# Design review: an antibody Fv against an HTH cro/C1-type domain-containing protein

The target is an HTH cro/C1-type domain-containing protein from Anaerostipes; the sequence shown may be one domain of it.

Target sequence: MRIFLWEIREEQGYSLRNLEKYTGISHMHIYDIERGLVSPTLEEIEKLAGVMRISPYRLFDFRPGIQVNQAN

Starting antibody, heavy and light variable domains: VH: EVQLLESGGGLVQPGGSLRLSCAASGFTFSKILMAWVRQAPGKGLEWVSRINKNGDLIHYADSVKGRFTISRDNSKNTLYLQMNSLRAEDTAVYYCAGGGTYYDGPSGTLYINGLGHWGQGTLVTVSS VL: DIQMTQSPSSLSASVGDRVTITCRASQSVYDYLAWYQQKPGKAPKLLIYKASSLLTGVPSRFSGSGSGTEFSLTISGLQPDDFATYYCQQTVDDVWTFGQGTKVEIK

Computed backbone of the complex, before any changes:
């Protein structure tokens, strides 16, 4: 899964602290999500997209249908 | 080629008003955050204001809040700064600036908040 | 507001020297720190964004490092074209702030 939060947040003009204010997600955790250091929950994606008034589907991309080697 | 051309600078008395314009070309203006940055003679850079691509998210430096209004017209590729209640300390070269971009092959063109595009500036002098 | 403090305010150096400019933020800006070069009578030019990412077309002798509150711009093998004033800027907050600038002069 790829997260586009940094690109979309910068495109829309939101700061990390602005998103923290309206989502309740700490700006440090938002930084970790947008830099790919942690995976967001679906709830977090929903909140972030809601504040920016965009489709949540803009914030991530999955690569379904491509053969993926599993790691156990 | 990206070009930003400021206009509307000049001499104005304290308390007066002036409207700056910035004509943009060579990029998709409606997709890029824009800003005004000023530089007083012999001094450093001071960020004045920024406006997101849609014009609905706007921020000002405390020194100009309530006196200056940033706006944009994406149909005309033009950024504006309305300056009211001008003071001597507003004397500066005013630069129009736009967010930088870079290319990430799989994701295409990406935008950054860093100011990658700059005009040559227009001088505003506030003096009696 | 996040205050950005550069040091030194000025330095003198010779062609070929390695110079380092520092920038300190009053609170963490993560790696959302840009560096600009400005020559007299000209607009600033973006060199580095995200603390260490060189903009396309910027010579590789420029490098940026740091995160959190302390950052450096290094010029390895100073060239005549590099005598200018350099500014750091945080882009993490709603209110953007520049450092006061560092002038690099020929010795």
């Amino acid at each position: 899964m790829r997260i586009f939060l940094w690109e979309i947040r910068e495109e829309q003009g939101y700061s990390l602290r602005n998103l923290e204010k309206y989502t309740g997600i700490s700006h440090m955790h938002i930084y970790d999500i947008e830099r790919g250091l942690v995976s967001p929950t679906l709830e977090e994606i929903e909140k972030l997209a809601g504040v920016m008034r965009i489709s949540p589907y803009r914030l991530f991309d999955f690569r379904p249908g491509i053969q993926v080697n599993q790691a156990n | 080629e990206v070009q930003l051309l400021e206009s509307g600078g000049g001499l104005v008395q304290p308390g007066g008003s002036l409207r700056l314009s910035c004509a943009a070309s060579g990029f998709t203006f409606s997709k890029i955050l824009m800003a005004w940055v000023r530089q007083a003679p012999g001094k450093g850079l001071e960020w004045v204001s920024r406006i997101n691509k849609n014009g609905d998210l706007i921020h000002y430096a405390d020194s100009v809040k309530g006196r200056f209004t940033i706006s944009r017209d994406n149909s005309k590729n033009t950024l504006y700064l309305q300056m009211n209640s001008l003071r001597a300390e507003d004397t500066a070269v005013y630069y129009c600036a736009g967010g930088g971009t870079y290319y990430d092959g799989p994701s295409g063109t990406l935008y950054i908040n860093g100011l990658g595009h700059w005009g040559q500036g227009t001088l505003v002098t506030v003096s009696s | 507001d996040i205050q950005m403090t550069q040091s030194p305010s000025s330095l003198s150096a010779s062609v070929g020297d390695r110079v380092t400019i520092t920038c300190r933020a009053s609170q963490s800006v993560y790696d959302y720190l840009a560096w600009y070069q400005q020559k007299p009578g000209k607009a600033p030019k973006l060199l580095i964004y995200k603390a260490s990412s060189l903009l396309t077309g910027v010579p590789s002798r420029f490098s940026g490092s740091g995160s959190g509150t302390e950052f450096s711009l290094t010029i390895s093998g100073l060239q005549p074209d590099d005598f200018a004033t350099y500014y750091c800027q945080q882009t993490v907050d709603d209110v953007w702030t520049f450092g006061q600038g560092t002038k690099v002069e020929i010795k």

Structures and outcomes alike are computed, not measured: each effect reported here rests on how a structure prediction model scores the interface. Residues are numbered sequentially along each chain.

## Design 1: heavy Leu110 to Phe, heavy Tyr111 to Arg, light Val92 to Phe

Together, these three edits are predicted to diminish binding, so the starting antibody remains the current lead. In that lead, heavy Leu110 and Tyr111 sit in CDR-H3, where Leu110 has no steady contact with the target and Tyr111 only brushes Trp6. Light Val92, in CDR-L3, lightly touches the target's Ser15 and Leu16. With the edits in place, the model no longer settles on a trustworthy placement of the antibody, so there are no new contacts to read. One plausible factor is the swap of an aromatic ring for a charged chain beside Trp6, but the edits come as a group and none can be singled out.

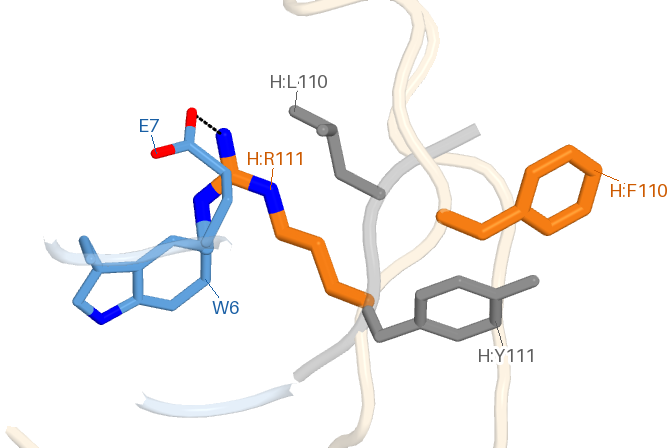
Heavy Tyr111 to Arg and heavy Leu110 to Phe, with the old side chains in gray, the new ones in orange and the target's Trp6 and Glu7 in blue. The close-ups each come from a single predicted structure, whose polar contacts are dashed; the text follows the consensus of the predictions, so the two can differ.

## Design 2: light Asp93 to Arg

The modelled interface deteriorates with this single edit, and the lead is unchanged. Light Asp93 lies in CDR-L3, in loose contact with the target's Ser15 and Arg17. The edit replaces a negative side chain with a positive one, and the predicted placement loses its confidence. The likely reason is charge: Asp can attract Arg17, whereas Arg would repel it.

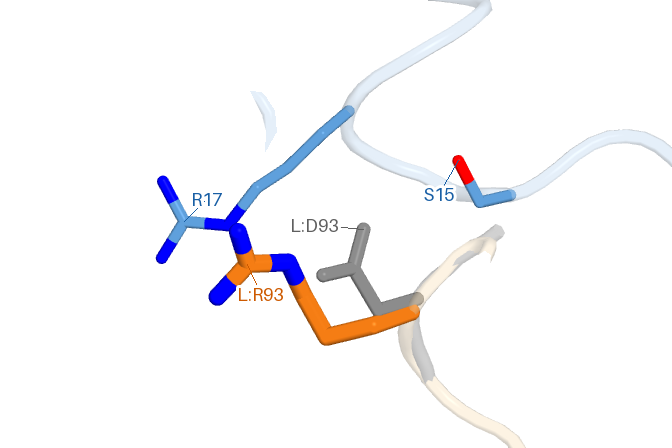
Light Asp93 to Arg, shown with target residues Ser15 and Arg17.

## Design 3: heavy Ser107 to Asp, heavy Leu110 to Lys, light Tyr30 to Thr

This combination comes out far behind in the prediction, and none of it is carried forward. The two heavy-chain positions, both in CDR-H3, have little to lose: Ser107 grazes the target's Phe4 and Leu110 has no steady contact. Light Tyr30, in CDR-L1, is much busier. It packs against Leu16, His27, Met28 and Tyr31 of the target and hydrogen-bonds to His27. After the edits no reliable placement remains. Thr is too small to replace a Tyr ring, which may well matter here, though this design alone cannot separate that loss from the two heavy-chain edits.

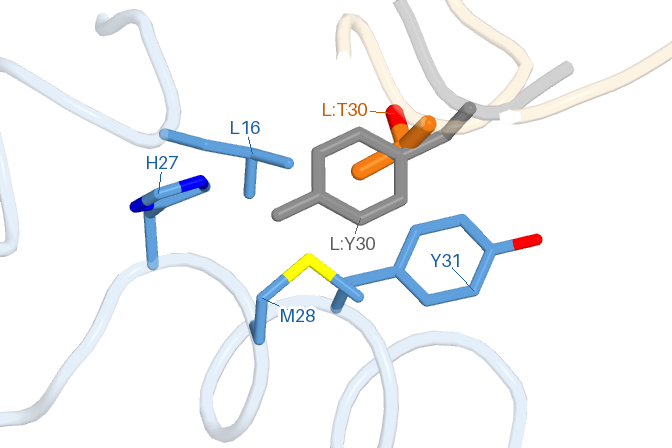
Light Tyr30 to Thr, shown with target residues Leu16, His27, Met28 and Tyr31.

## Design 4: light Tyr30 to Ser

Tested alone, this edit is predicted to weaken binding by a wide margin; the lead keeps its Tyr. The position is the one just described, where the ring packs on four target residues and also bonds to His27. Ser retains a hydroxyl but has no ring, and the model again finds no dependable placement. The inference is that a small polar side chain cannot fill the space the aromatic one occupies. Here the effect belongs to position 30 alone.

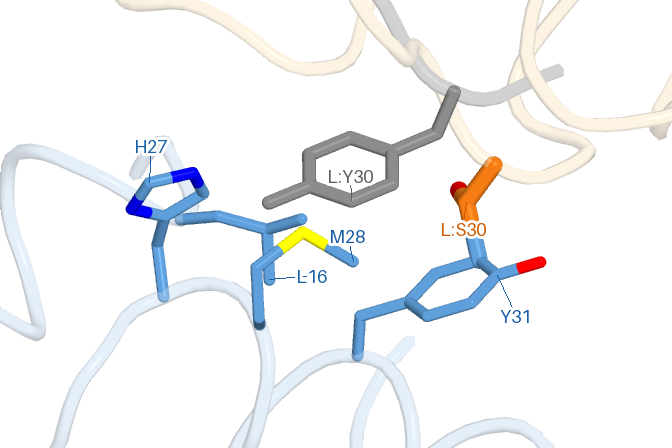
Light Tyr30 to Ser, shown with target residues Leu16, His27, Met28 and Tyr31.

## Design 5: heavy Arg50 to Gln

By the model, the antibody is far less likely to bind with this edit, which is dropped. Heavy Arg50 is in CDR-H2, and its side chain hydrogen-bonds to the backbone of the target's Gly13, in a loop. Gln is also polar and able to hydrogen-bond, yet the confident placement disappears. Gln is shorter and carries no charge, so it probably cannot stand in for Arg at this spot.

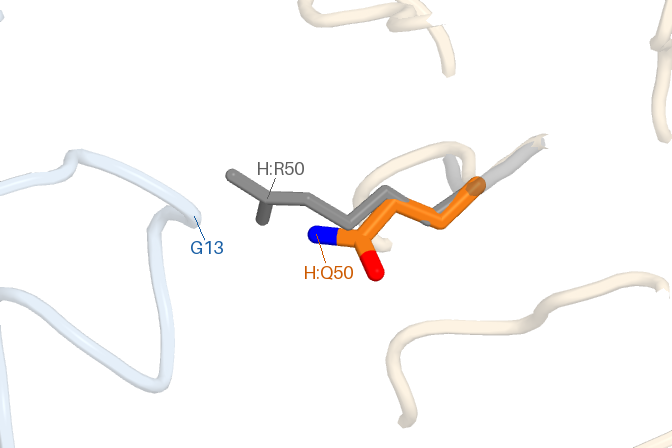
Heavy Arg50 to Gln, shown with the target's Gly13.

## Design 6: heavy Leu57 to Gln

The modelled interface improves, and heavy Gln57 joins the current lead. Leu57, in CDR-H2, packs on the target's Gly13 and Tyr14; Gln57 keeps the packing on Tyr14 but not that on Gly13. Counted by contacts, this looks like a small loss, so they do not explain the gain. A polar side chain may simply suit this loop, with its Tyr hydroxyl and exposed backbone, better than a greasy one.

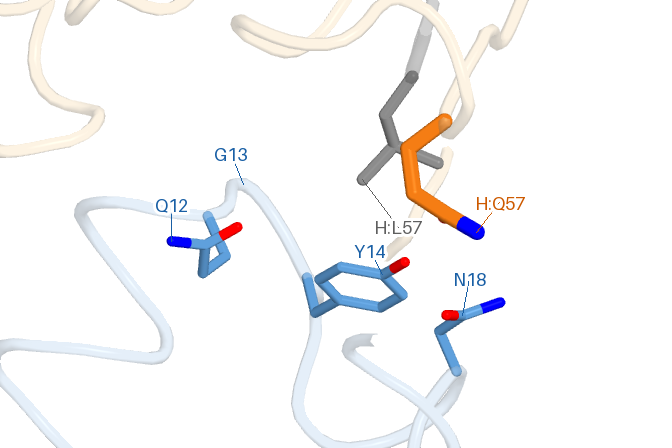
Heavy Leu57 to Gln, shown with target residues Gln12, Gly13, Tyr14 and Asn18.

## Design 7: heavy Leu33 to Asn

This edit leaves predicted binding about where it was, and the lead keeps Leu33. In CDR-H1, Leu33 merely skims the target's Gly13. Asn33 does more on paper: its side chain hydrogen-bonds to the backbone of Glu10 and Glu11. A polar side chain suits exposed backbone, but the added bonds bring no predicted advantage in this version of the antibody, and the contacts do not say why.

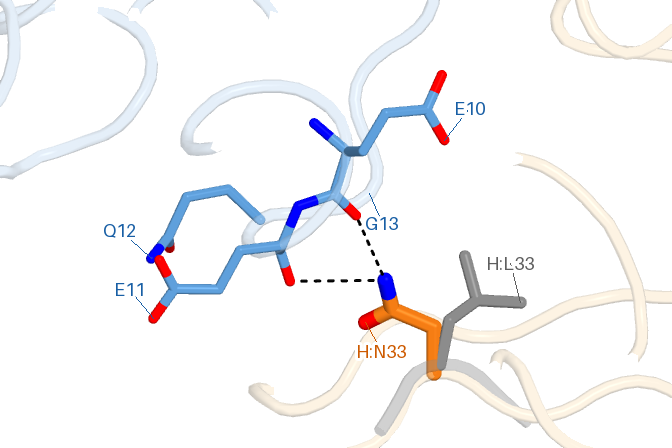
Heavy Leu33 to Asn, shown with target residues Glu10, Glu11, Gln12 and Gly13.

## Design 8: heavy Leu110 to Lys, heavy Asn113 to Ser, light Val92 to Phe

As a set, these edits are predicted to strengthen binding, and all three enter the lead alongside heavy Gln57. In CDR-H3, Leu110 gives up its packing on the target's Glu7, and Lys110 finds no steady contact. Ser113 keeps both hydrogen bonds to Glu10, one from its backbone and one from its side chain, but not Asn113's packing. In CDR-L3, Val92 only skims the target, while Phe92 packs on Leu16, Arg17 and His27.

Nearby, light Tyr32 gains a hydrogen bond to Arg9 but no longer packs on Glu34, and light Lys50 no longer packs on Arg35. The larger ring at light 92 is the most visible new contact and a reasonable candidate for the gain, but the set does not isolate it.

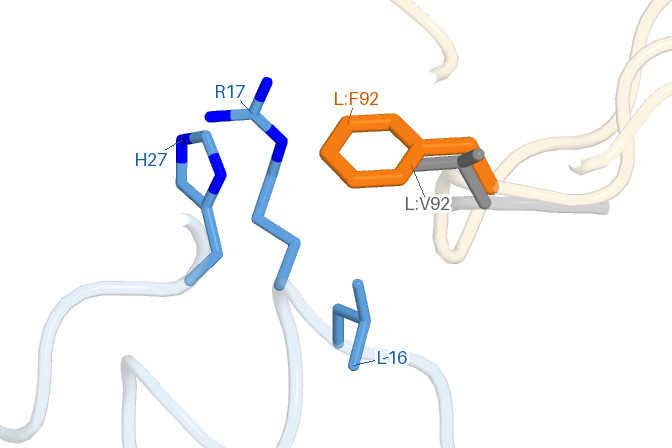
Light Val92 to Phe, shown with target residues Leu16, Arg17 and His27.

## Design 9: light Phe92 to Leu

Predicted binding holds level, so the lead retains Phe92. Leu92 still packs on the target's Leu16 but lets go of Arg17 and His27. Elsewhere, light Asp94 picks up a hydrogen bond to Asn18 while light Asp31 loses one to Tyr31. A mid-sized greasy side chain seems to serve nearly as well as the ring, probably because both can cover Leu16.

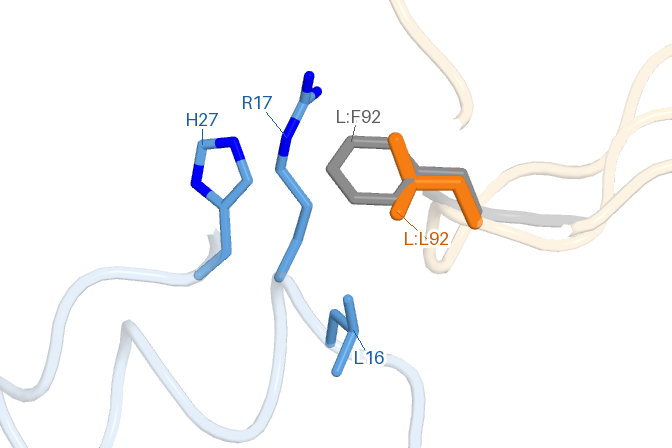
Light Phe92 to Leu, shown with target residues Leu16, Arg17 and His27.

## Design 10: heavy Thr109 to Arg

This design comes out behind in the prediction and is set aside. Thr109, in CDR-H3, has no steady target contact, and neither does Arg109. The change shows up further along the same loop, where Ile112 stops packing on the target's Trp6 and Ser113 loses both hydrogen bonds to Glu10. A bulky charged side chain may disturb the loop without touching the target itself.

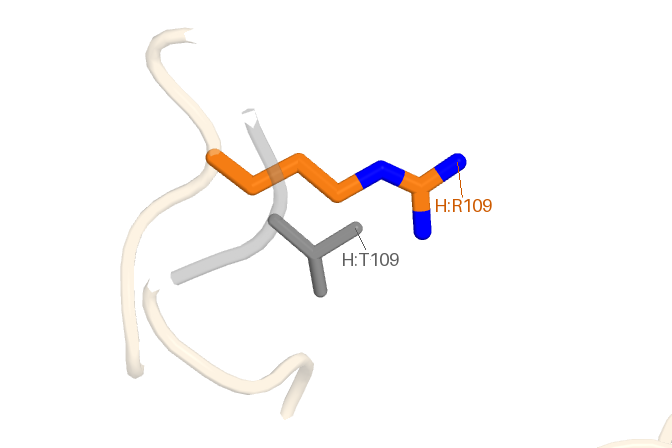
Heavy Thr109 to Arg, with the old binder laid onto the new pose; no target residue is close enough to be drawn.

## Design 11: heavy Asn52 to Phe

The edit is predicted to diminish binding sharply, and Asn52 stays. In CDR-H2, the Asn side chain hydrogen-bonds to the backbone of the target's Gln12 and packs on Gly13. Phe52 keeps only the packing. Two neighbors suffer too: heavy Asp56 loses its hydrogen bond to Tyr14, and heavy Gln57 loses its bond to Asn18. The simplest inference is that Phe, with no polar group in its side chain, cannot satisfy the backbone that Asn does.

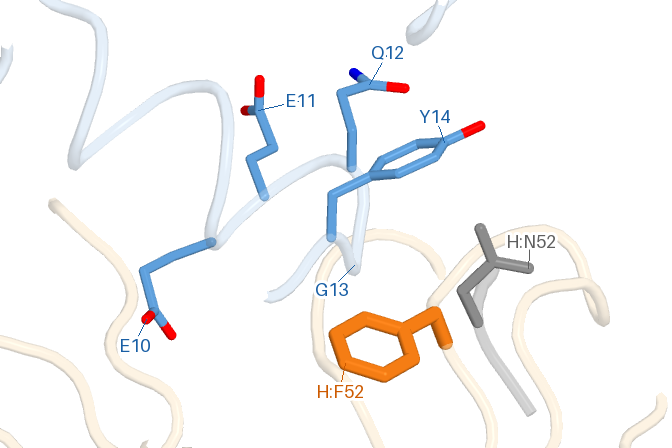
Heavy Asn52 to Phe, shown with target residues Glu10, Glu11, Gln12, Gly13 and Tyr14.

## Design 12: heavy Arg50 to Pro

A large drop in predicted binding follows, and Arg50 remains in the lead. As before, its side chain bonds to the backbone of the target's Gly13. Pro has neither charge nor a side chain able to hydrogen-bond, and the confident placement vanishes. Gln at this position falls far behind as well, which suggests that the long, charged Arg is hard to replace.

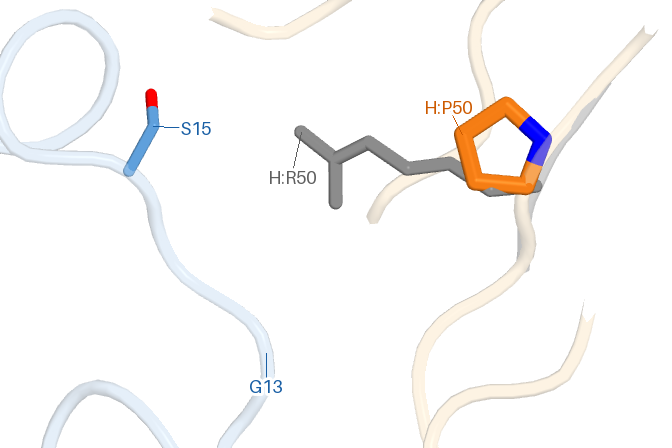
Heavy Arg50 to Pro, shown with target residues Gly13 and Ser15.

## Design 13: heavy Lys31 to His

By the model, this antibody is much less likely to bind, and the edit is not kept. Lys31, in CDR-H1, is only in glancing contact with the target's Glu11, and His31 has no steady contact. Light Tyr32 gains a hydrogen bond to Arg35, and light Lys50 packs on that residue, but heavy Ile112 leaves Trp6 and heavy Ser113 loses both bonds to Glu10. Losing a dependable positive charge near acidic Glu11 may contribute, yet such a slight contact does not fully explain so large a fall.

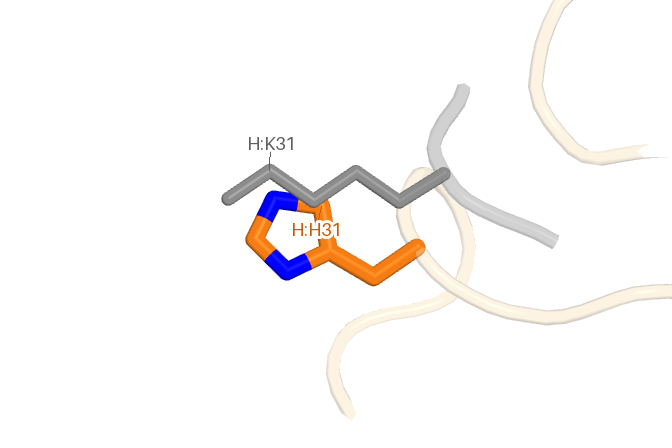
Heavy Lys31 to His; no target residue is close enough to be drawn.

## Design 14: light Asp93 to Glu

Predicted binding weakens even though the charge is unchanged, and the lead keeps Asp93. In the current lead, Asp93 forms a salt bridge with the target's Arg17. Glu93 only grazes Arg17 and Ser15, and light Asp31 stops packing on Tyr31. The extra length of Glu probably fits this spot less well, so negative charge alone does not appear to be enough.

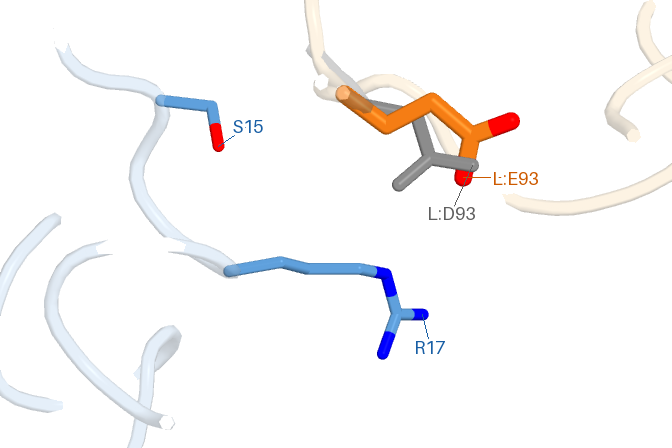
Light Asp93 to Glu, shown with target residues Ser15 and Arg17.

## Design 15: heavy Leu33 to Asn

In the present lead, this edit comes out ahead in the prediction, and Asn33 is carried forward. Leu33 has no steady target contact here, while the Asn33 side chain hydrogen-bonds to the backbone of Glu10 and Glu11. Those are the bonds seen when the same edit left predicted binding level, before heavy Lys110, heavy Ser113 and light Phe92 were present. The benefit therefore seems to depend on the surrounding antibody, though the contacts do not show how.

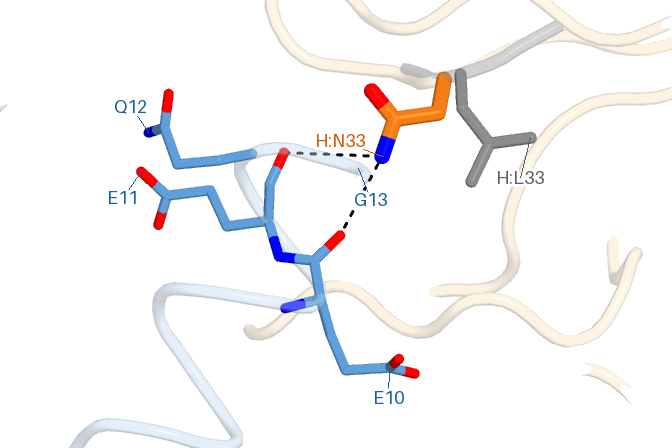
Heavy Leu33 to Asn in the later lead, shown with target residues Glu10, Glu11, Gln12 and Gly13.

## The final design

The best design overall is this last one, predicted to bind far better than the starting antibody. It carries heavy Asn33, Gln57, Lys110 and Ser113, and light Phe92.

Final antibody, heavy and light variable domains: VH: EVQLLESGGGLVQPGGSLRLSCAASGFTFSKINMAWVRQAPGKGLEWVSRINKNGDQIHYADSVKGRFTISRDNSKNTLYLQMNSLRAEDTAVYYCAGGGTYYDGPSGTKYISGLGHWGQGTLVTVSS VL: DIQMTQSPSSLSASVGDRVTITCRASQSVYDYLAWYQQKPGKAPKLLIYKASSLLTGVPSRFSGSGSGTEFSLTISGLQPDDFATYYCQQTFDDVWTFGQGTKVEIK

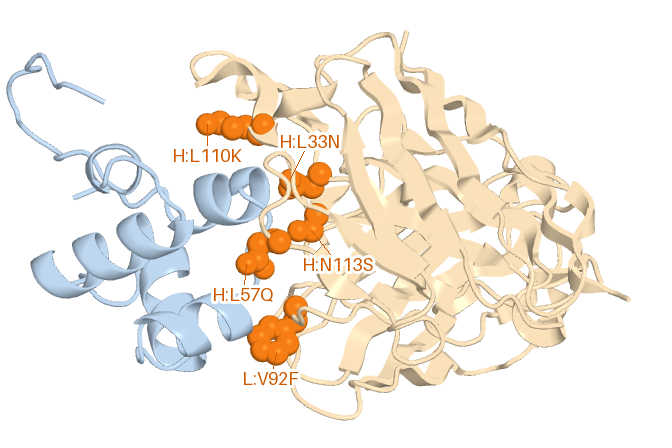
The whole final complex, with the target in pale blue, the binder in pale orange and the side chains that differ from the start as orange spheres.

## What this target wants from a binder

The predictions favor a polar heavy chain over the target's Glu10 to Tyr14 stretch. Heavy Arg50 and Asn52 reach its backbone, and the replacements tried, Gln or Pro at 50 and Phe at 52, all fall far behind. Heavy Gln57 is preferred to Leu. Heavy Asn33 adds backbone bonds, but its predicted benefit appears in only one of two settings. Lys is favored over His at heavy 31, for reasons that remain partly unclear.

On the light chain, the predictions favor an aromatic Tyr at position 30, against Leu16, His27, Met28 and Tyr31; Ser alone is costly, and Thr fares badly in a group. Asp suits position 93, facing Arg17, better than either Arg or the longer Glu. At 92, Phe and Leu look interchangeable, while Phe's advantage over Val is untested on its own.

What to avoid, then, is shrinking light Tyr30, placing positive charge opposite Arg17, and putting greasy side chains where the target offers backbone to bond with. Heavy 109 also deserves caution: Arg there touches nothing, yet it coincides with lost contacts at Trp6 and Glu10. The separate roles of heavy Lys110 and Ser113 remain open, because neither is tested alone.